# Supplementary Note: Nanobody Replacements at the Interface with a DUF3846 Domain

Target, a DUF3846 domain-containing protein: MSRTGYSATVTAPSIRALVINSDGSYEVREVDQAPQSFREIVGGMTETVTTDHCTLWCNADHKELGLPFNSMASFLWWKLQPEMEGVDALYGPVIVTGLADEAGDSDPVSEALVGFYENMNAIRSEWVIEDQDPEAGQTP

Starting binder, a nanobody (VHH), numbered like the target sequentially along the chain shown: QVQLVESGGALVQPGGSLRLSCAASGFTLGIISARWYRQAPGKEREWVAGMNYFTGRTSYEDSVKGRFTISRDDARNTVYLQMNSLKPEDTAVYYCNVDSLGDYWGQGTQVTVSS

The predicted pose of the binder on its target:
Amino acid sequence: MSRTGYSATVTAPSIRALVINSDGSYEVREVDQAPQSFREIVGGMTETVTTDHCTLWCNADHKELGLPFNSMASFLWWKLQPEMEGVDALYGPVIVTGLADEAGDSDPVSEALVGFYENMNAIRSEWVIEDQDPEAGQTP
Amino acid sequence: QVQLVESGGALVQPGGSLRLSCAASGFTLGIISARWYRQAPGKEREWVAGMNYFTGRTSYEDSVKGRFTISRDDARNTVYLQMNSLKPEDTAVYYCNVDSLGDYWGQGTQVTVSS
Repeated sequence: MSRTGYSATVTAPSIRALVINSDGSYEVREVDQAPQSFREIVGGMTETVTTDHCTLWCNADHKELGLPFNSMASFLWWKLQPEMEGVDALYGPVIVTGLADEAGDSDPVSEALVGFYENMNAIRSEWVIEDQDPEAGQTP
Repeated sequence: QVQLVESGGALVQPGGSLRLSCAASGFTLGIISARWYRQAPGKEREWVAGMNYFTGRTSYEDSVKGRFTISRDDARNTVYLQMNSLKPEDTAVYYCNVDSLGDYWGQGTQVTVSS
């Protein structure tokens, strides 16, 4: 009866992440830093692209799975790392987090980066909505 | 229209201090990073300090570490360079550089450190 120790849960905390889908939809959500959580979102084994500003998580097997080009995630990546434009691209769902901290856990995605992305997406969404407005063609 | 306006350059004695300002306006996407560069007469423009807006991290060229501090005031949309313990070697035109949708430069402000 000498067990007086306290056992703390050893899990990385949930973090705020930006999830960008290939169809142009996105969300800001809390994600557990467990590997299966990231795998469920990207649809398979993960791989990372690290920039000076953030980490982008994507599907390592996108070629084999035939995942579609993710234009908005690729535009974000190329803006943050211009040398990669025309060299590589992102496919399928993409998770954006902050950089790894000293403990190796990911920081949450920054509010500034989310704001930057939301502004970038709004410009693209405005253009697409103007071109593809079905109600403009259906109002007699 | 994007504008970057530097100010605060002056003539100062060795060991003195200055604070440079870079007022930013007209950015639709926000700022990714801000940097200070300087160019002495007859020399190439060189990087001095940088701030990553997404991580909050700052970085400095070795010769200014501990003497210069980059900072920002989001309410005024302004980037600063606090320069302490100034040396004659710091004499240069200082330029603000901002990365956003594009790469933008200010007009420069002259800093002269002389007895």

Every structure and every binding outcome below was computed by a structure prediction model; none was measured in an assay.

## CDR2 beside Asp52 and His53

N52H and F54Y in the binder, compared with the starting design, were predicted to produce much looser binding, so the starting design remained the incumbent. Its Asn52, in CDR2, hydrogen-bonded through its side chain to the backbone of the target's Asp52 and lay against His53. Its Phe54 was buried among the target's His53, Leu80, Ala112, Leu113 and Phe116, with a backbone hydrogen bond to Ser110. The mutant's pose was too uncertain to show what replaced these contacts. Tyrosine's added hydroxyl may have fitted poorly in so greasy a pocket.

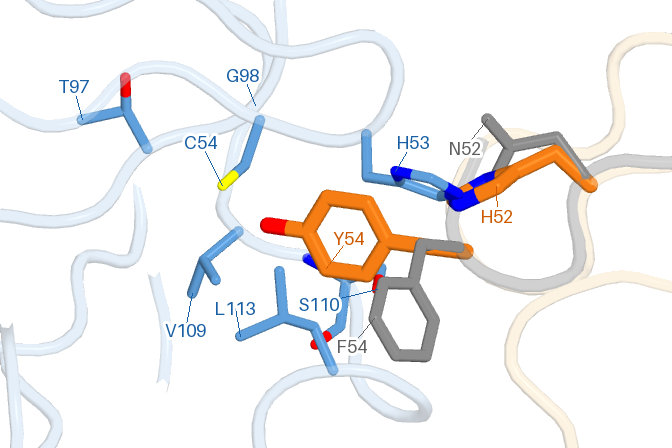
Close-up of N52H and F54Y laid onto the earlier design's pose, with old side chains in gray, new ones in orange and target residues His53, Cys54, Thr97, Gly98, Val109, Ser110 and Leu113 in blue. Here and below, any dashes link polar atoms that lie close in one sampled model; the text goes by what most predictions agree on, which may be fewer bonds.

## CDR1 and CDR3 along the Phe116 to Ile123 helical surface

With L29F, I32V and F54S installed, the binder was predicted to prove inferior to the incumbent, which was kept. In CDR1, Leu29 covered the target's Phe116, Asn119, Met120 and Ile123, while Ile32 touched His53, Lys79, Leu80 and Phe116. No reliable pose emerged for the mutant. The small, polar serine probably left much of the Phe54 pocket unfilled, though the three replacements cannot be separated.

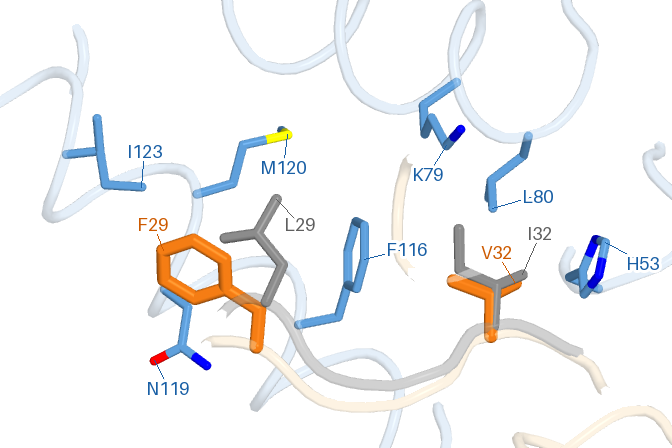
Close-up of L29F and I32V laid onto the earlier design's pose, with target residues His53, Lys79, Leu80, Phe116, Asn119, Met120 and Ile123.

Incorporating L29A, T55S and S100L was predicted to reduce affinity severely, and the incumbent stood. Besides the Leu29 contacts, the changes affected Thr55 in CDR2, which rested on the target's His53 and Leu99, and Ser100 in CDR3, whose backbone hydrogen-bonded to Lys79. The new contacts could not be read with confidence. Alanine's shorter side chain would be expected to cover less of the hydrophobic surface under position 29.

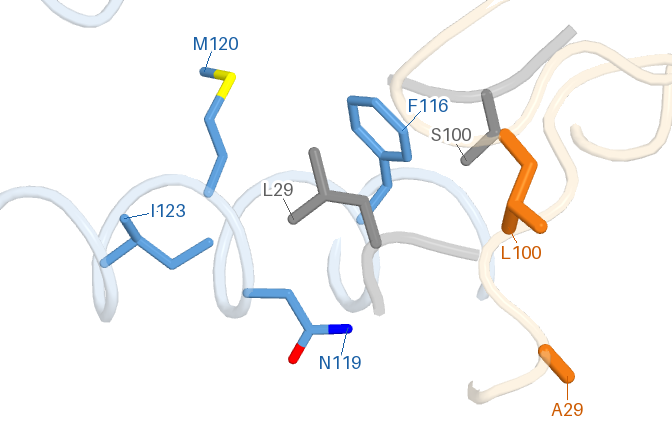
Close-up of L29A and S100L laid onto the earlier design's pose, with target residues Phe116, Asn119, Met120 and Ile123.

L29G, G30S and L101F together made predicted binding no different, and the incumbent was retained. Gly29 kept only a slight contact with the target's Asn119. Ser30 gained a side-chain hydrogen bond to the backbone of Phe116, and Phe101, in CDR3, kept its backbone hydrogen bond to Lys79 while reaching Phe116, Asn119, Met120 and Ile123. Phe54 lost its contact with Leu80. Phe101 had taken over the four residues once covered by Leu29, which plausibly balanced the loss.

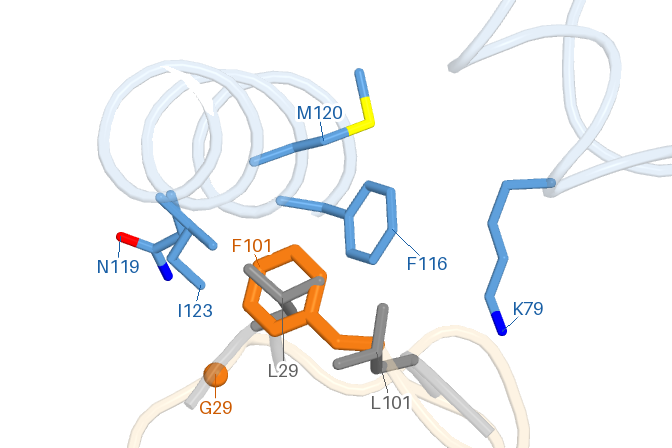
Close-up of L29G and L101F, with target residues Lys79, Phe116, Asn119, Met120 and Ile123.

A further change was made to the incumbent: L29Y with S100Y. The predicted outcome for binding was a decline, so the mutant was set aside. Tyr29 kept all of Leu29's contacts and added Lys79 and a backbone hydrogen bond to Asn119. Tyr100, however, only grazed Lys79, and the salt bridge from the binder's Asp99 to Lys79 disappeared, as did the backbone hydrogen bonds from positions 100 and 101. The extra contacts at position 29 probably did not repay those polar losses.

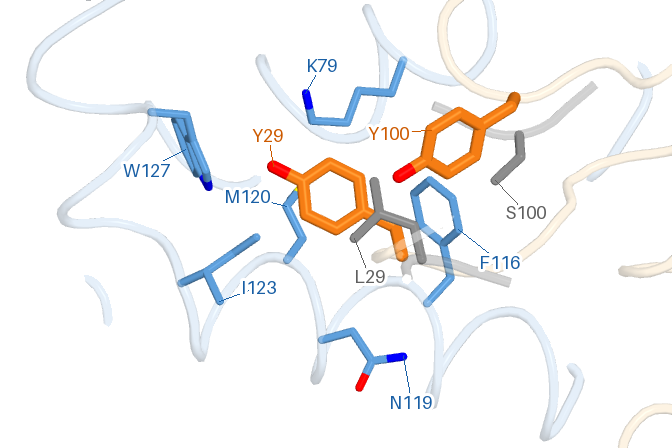
Close-up of L29Y and S100Y, with target residues Lys79, Phe116, Asn119, Met120, Ile123 and Trp127.

## All three loops around His53, Lys79 and Ala112

I32L, N52S and S100N in the binder, compared with the incumbent, were predicted to produce far looser binding, and the incumbent was unchanged. The replacements fell on Ile32's hydrophobic contacts, Asn52's hydrogen bond to the Asp52 backbone and Ser100's backbone bond to Lys79. With no trustworthy pose, the contacts do not show which mattered most. Serine's shorter side chain may have been unable to reach as far as Asn52 had.

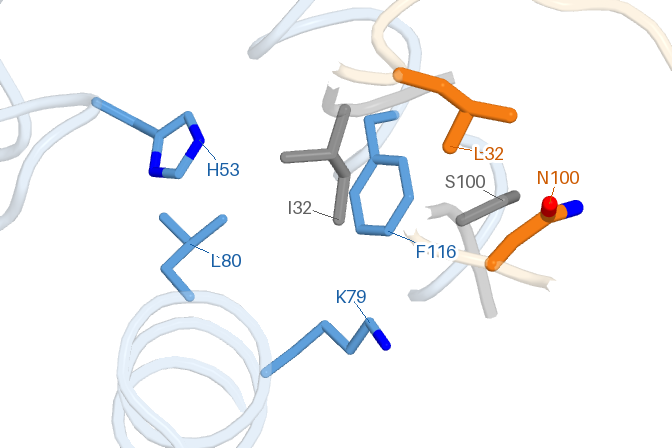
Close-up of I32L and S100N laid onto the earlier design's pose, with target residues His53, Lys79, Leu80 and Phe116.

With F54L and G102N installed, the binder was predicted to prove greatly inferior, and it was not carried forward. Phe54 had filled the pocket formed by the target's His53, Leu80, Ala112, Leu113 and Phe116; Gly102, in CDR3, had made only a marginal contact with Lys79. The mutant's contacts were unresolved. Leucine is hydrophobic but lacks an aromatic ring, which may be what this pocket favors.

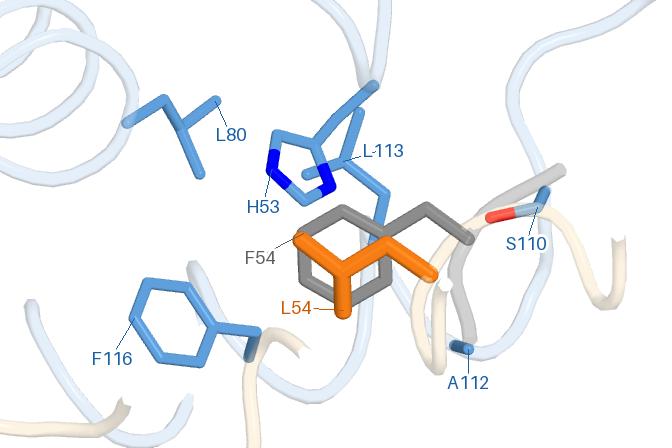
Close-up of F54L, with target residues His53, Leu80, Ser110, Ala112, Leu113 and Phe116.

Incorporating L29R, Y53N and F54R was predicted to reduce affinity by a wide margin, leaving the incumbent in place. Leu29 and Phe54 were both set against largely hydrophobic target surface, whereas Tyr53 had little more than a glancing contact with Ala112. The model could not settle the mutant's pose. Burying two positively charged arginines there was probably unfavorable, with Lys79 also nearby.

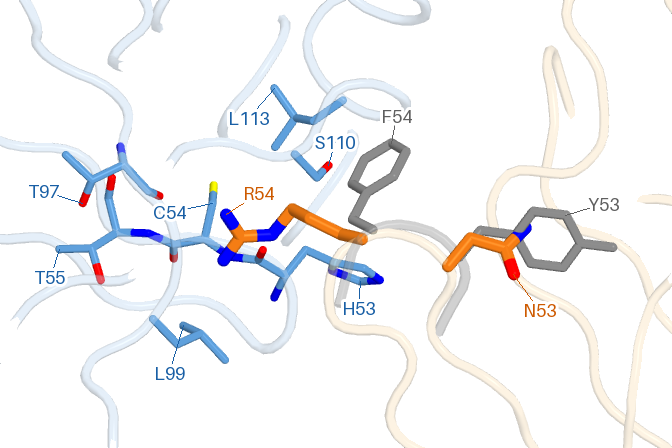
Close-up of Y53N and F54R laid onto the earlier design's pose, with target residues His53, Cys54, Thr55, Thr97, Leu99, Ser110 and Leu113.

## Positions 29 and 52, with their neighbors

L29S and N52L together made predicted binding stronger, and this mutant became the new incumbent. Ser29 merely brushed the target's Phe116 and Asn119. Leu52 gave up the hydrogen bond to Asp52 and the contact with His53, but lay against Asp52. Ile32 also lost His53, while Leu101 gained Phe116 and Met120. The smaller serine may have made room for Leu101, although the two replacements were never tested apart.

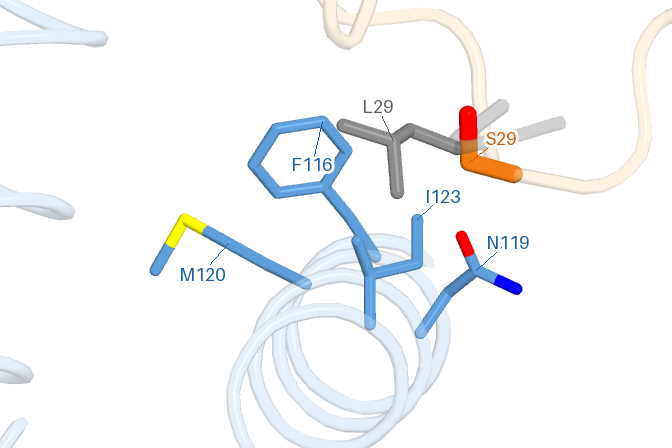
Close-up of L29S, with target residues Phe116, Asn119, Met120 and Ile123.

A change was made to this new incumbent: S29E, G30D and I32W. The predicted outcome for binding was a steep decline, and the incumbent held. Ser29 and Gly30 had made only light contacts, but Ile32 was packed against the target's Lys79, Leu80 and Phe116. No dependable pose was available. Two added acids beside a mostly hydrophobic patch were probably costly.

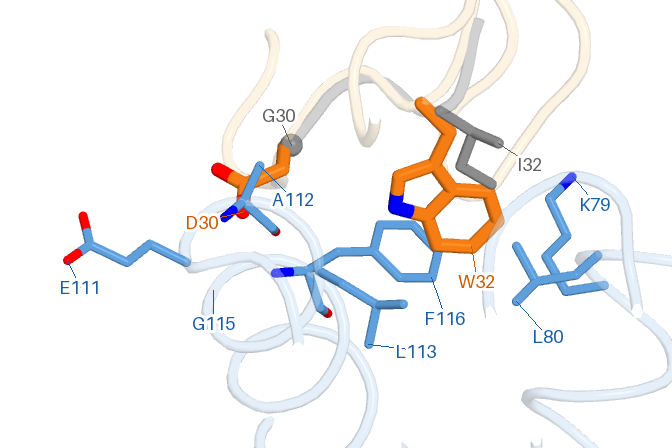
Close-up of G30D and I32W laid onto the earlier design's pose, with target residues Lys79, Leu80, Glu111, Ala112, Leu113, Gly115 and Phe116.

S29Y and F54M in the binder, compared with the incumbent, were predicted to produce looser binding, and the mutant was dropped. The binder settled in a different pose: Tyr29 occupied the pocket of His53, Leu80, Ala112, Leu113 and Phe116 that Phe54 had filled, while Met54 moved to the target's Met72, Phe75, Met120 and Arg124. An aromatic side chain still filled the pocket, so the contacts alone do not explain the decline.

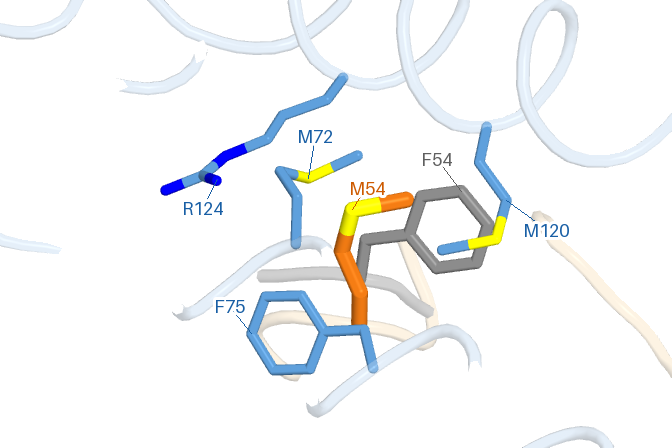
Close-up of F54M, with the old binder laid onto the new pose and target residues Met72, Phe75, Met120 and Arg124.

With G30S and S33A installed, the binder was predicted to prove inferior, and the incumbent remained. Ser30 formed a side-chain hydrogen bond to the backbone of the target's Ala112 and touched Phe116, and Ile32 regained His53. Position 33 had no steady target contact before or after. The listed contacts improved, so they leave the result unexplained.

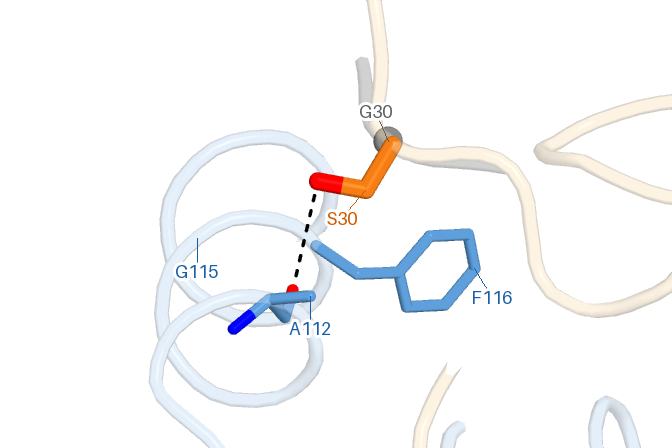
Close-up of G30S, with target residues Ala112, Gly115 and Phe116.

Incorporating S29T and S100I was predicted to reduce affinity, and neither replacement was kept. Thr29 gained contacts with the target's Phe116 and Met120 and a backbone hydrogen bond to Asn119. Ile100 lost steady contact altogether, and Lys79 lost its salt bridge with Asp99, its backbone hydrogen bonds from positions 100 and 101, and its contact with Ile32; Leu101 touched it instead. Losing so many polar links to Lys79 probably outweighed the gains.

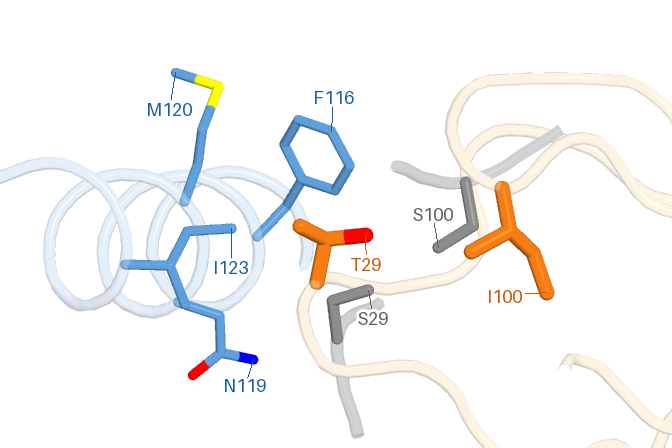
Close-up of S29T and S100I, with target residues Phe116, Asn119, Met120 and Ile123.

## CDR2 and CDR3 around His53 and Phe116

I32L and T55W together made predicted binding far weaker, so the incumbent stood. Ile32 had touched the target's Lys79, Leu80 and Phe116, and Thr55 had rested on His53. The mutant's arrangement was too uncertain to interpret. Tryptophan is far bulkier than threonine and may not have fitted beside His53.

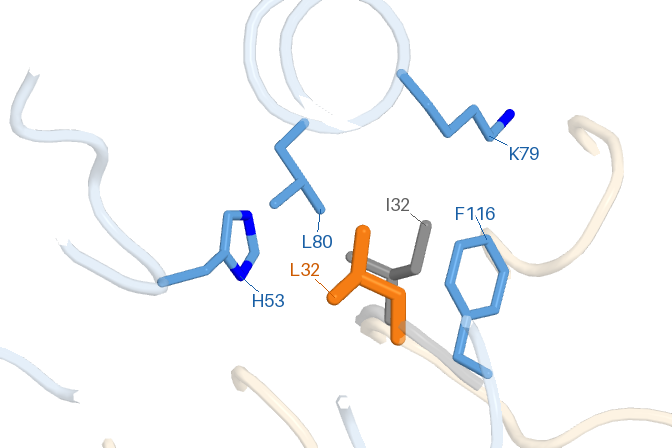
Close-up of I32L laid onto the earlier design's pose, with target residues His53, Lys79, Leu80 and Phe116.

A change was made to the incumbent: S29K, F54T and L101Q. The predicted outcome for binding was a severe decline, and the mutant was discarded. Phe54 had still filled its pocket, and Leu101 had combined contacts to the target's Phe116 and Met120 with a backbone hydrogen bond to Lys79. The replacement contacts could not be determined. Exchanging two hydrophobic side chains for polar ones probably weakened the hold on this greasy surface.

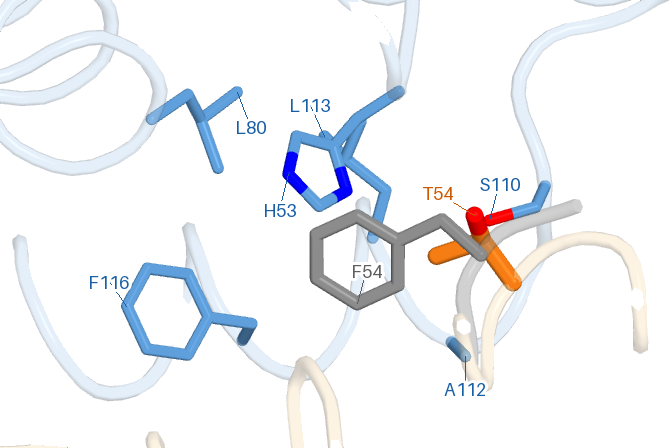
Close-up of F54T laid onto the earlier design's pose, with target residues His53, Leu80, Ser110, Ala112, Leu113 and Phe116.

## CDR3 over Lys79, Phe116 and Asn119

G30S and S100W in the binder, compared with the incumbent, were predicted to produce tighter binding, and the mutant became the incumbent. Ser30 lay against the target's Ala112. Trp100 kept the backbone hydrogen bond to Lys79 and added contact with Phe116. Thr28 gained a hydrogen bond to Asn119 and Ile32 regained His53, while Leu101 lost its backbone bond to Lys79. Tryptophan's large aromatic surface probably suited Phe116, though the share due to Ser30 is unknown.

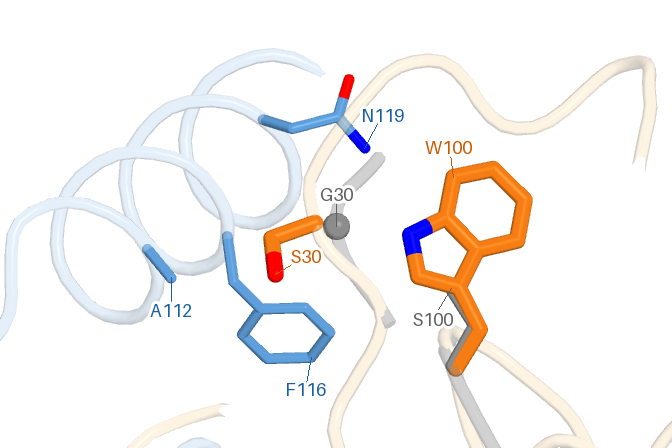
Close-up of G30S and S100W, with target residues Ala112, Phe116 and Asn119.

With I31F, D99N and L101Y installed, the binder was predicted to prove superior to that incumbent, and it was carried forward. Position 31 had no steady target contact before or after. Asn99 gave up the salt bridge to Lys79 for a faint touch, and Trp100 lost its backbone bond there. Tyr101, where leucine had touched only Phe116, reached Lys79, Phe116, Met120 and Ile123, with side-chain hydrogen bonds to Asn119 and to the backbones of Phe116 and Met120. Tyrosine's mix of aromatic ring and hydroxyl probably suited this mixed surface.

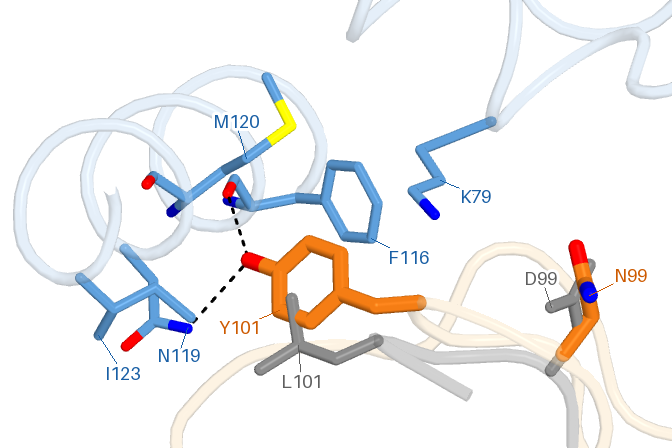
Close-up of D99N and L101Y, with target residues Lys79, Phe116, Asn119, Met120 and Ile123.

## The complete complex

This last mutant was the best design overall, with predicted binding far better than the start. It carried L29S, G30S, I31F, N52L, D99N, S100W and L101Y.

Final binder: QVQLVESGGALVQPGGSLRLSCAASGFTSSFISARWYRQAPGKEREWVAGMLYFTGRTSYEDSVKGRFTISRDDARNTVYLQMNSLKPEDTAVYYCNVNWYGDYWGQGTQVTVSS

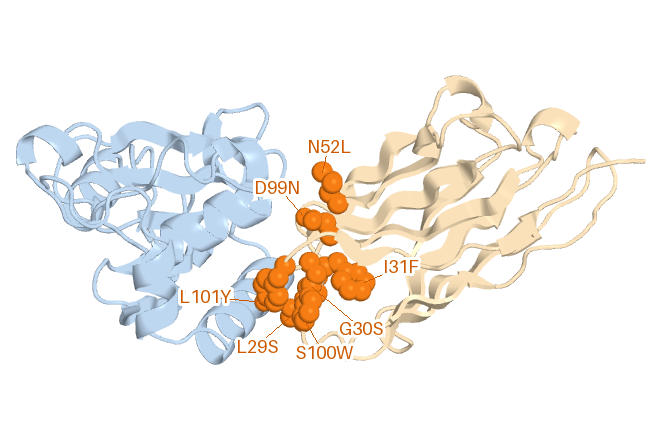
The whole final complex, with the target in pale blue, the binder in pale orange and the side chains that differ from the start as orange spheres.

## What this target wants from a binder

The predictions favored a hydrophobic core from CDR1 and CDR2, completed by aromatic side chains from CDR3. Position 54 called for phenylalanine in the pocket of His53, Leu80, Ala112, Leu113 and Phe116; tyrosine, leucine, methionine, serine, threonine and arginine all appeared in weaker mutants, always with other replacements. Isoleucine was likewise the best-supported choice at position 32, as mutants with valine, leucine or tryptophan fared worse.

In CDR3, position 101 favored a side chain that could cover Phe116 and Met120, and tyrosine, which also bonded to Asn119, was in the best design. Tryptophan at position 100 accompanied a gain, whereas tyrosine, leucine, isoleucine and asparagine there accompanied losses. The Asp99 salt bridge to Lys79 appeared dispensable once Tyr101 was in place.

Position 29 tolerated a small serine when neighbors covered the helical surface, but every mutant with a charged residue there was predicted to be much weaker. Leucine at position 52 was favored over histidine or serine, and threonine at 55 over serine or tryptophan. Serine at position 30 gave mixed results that depended on its companions. Because replacements were always made in groups, these preferences are best read as guidance for the next design, not as isolated effects.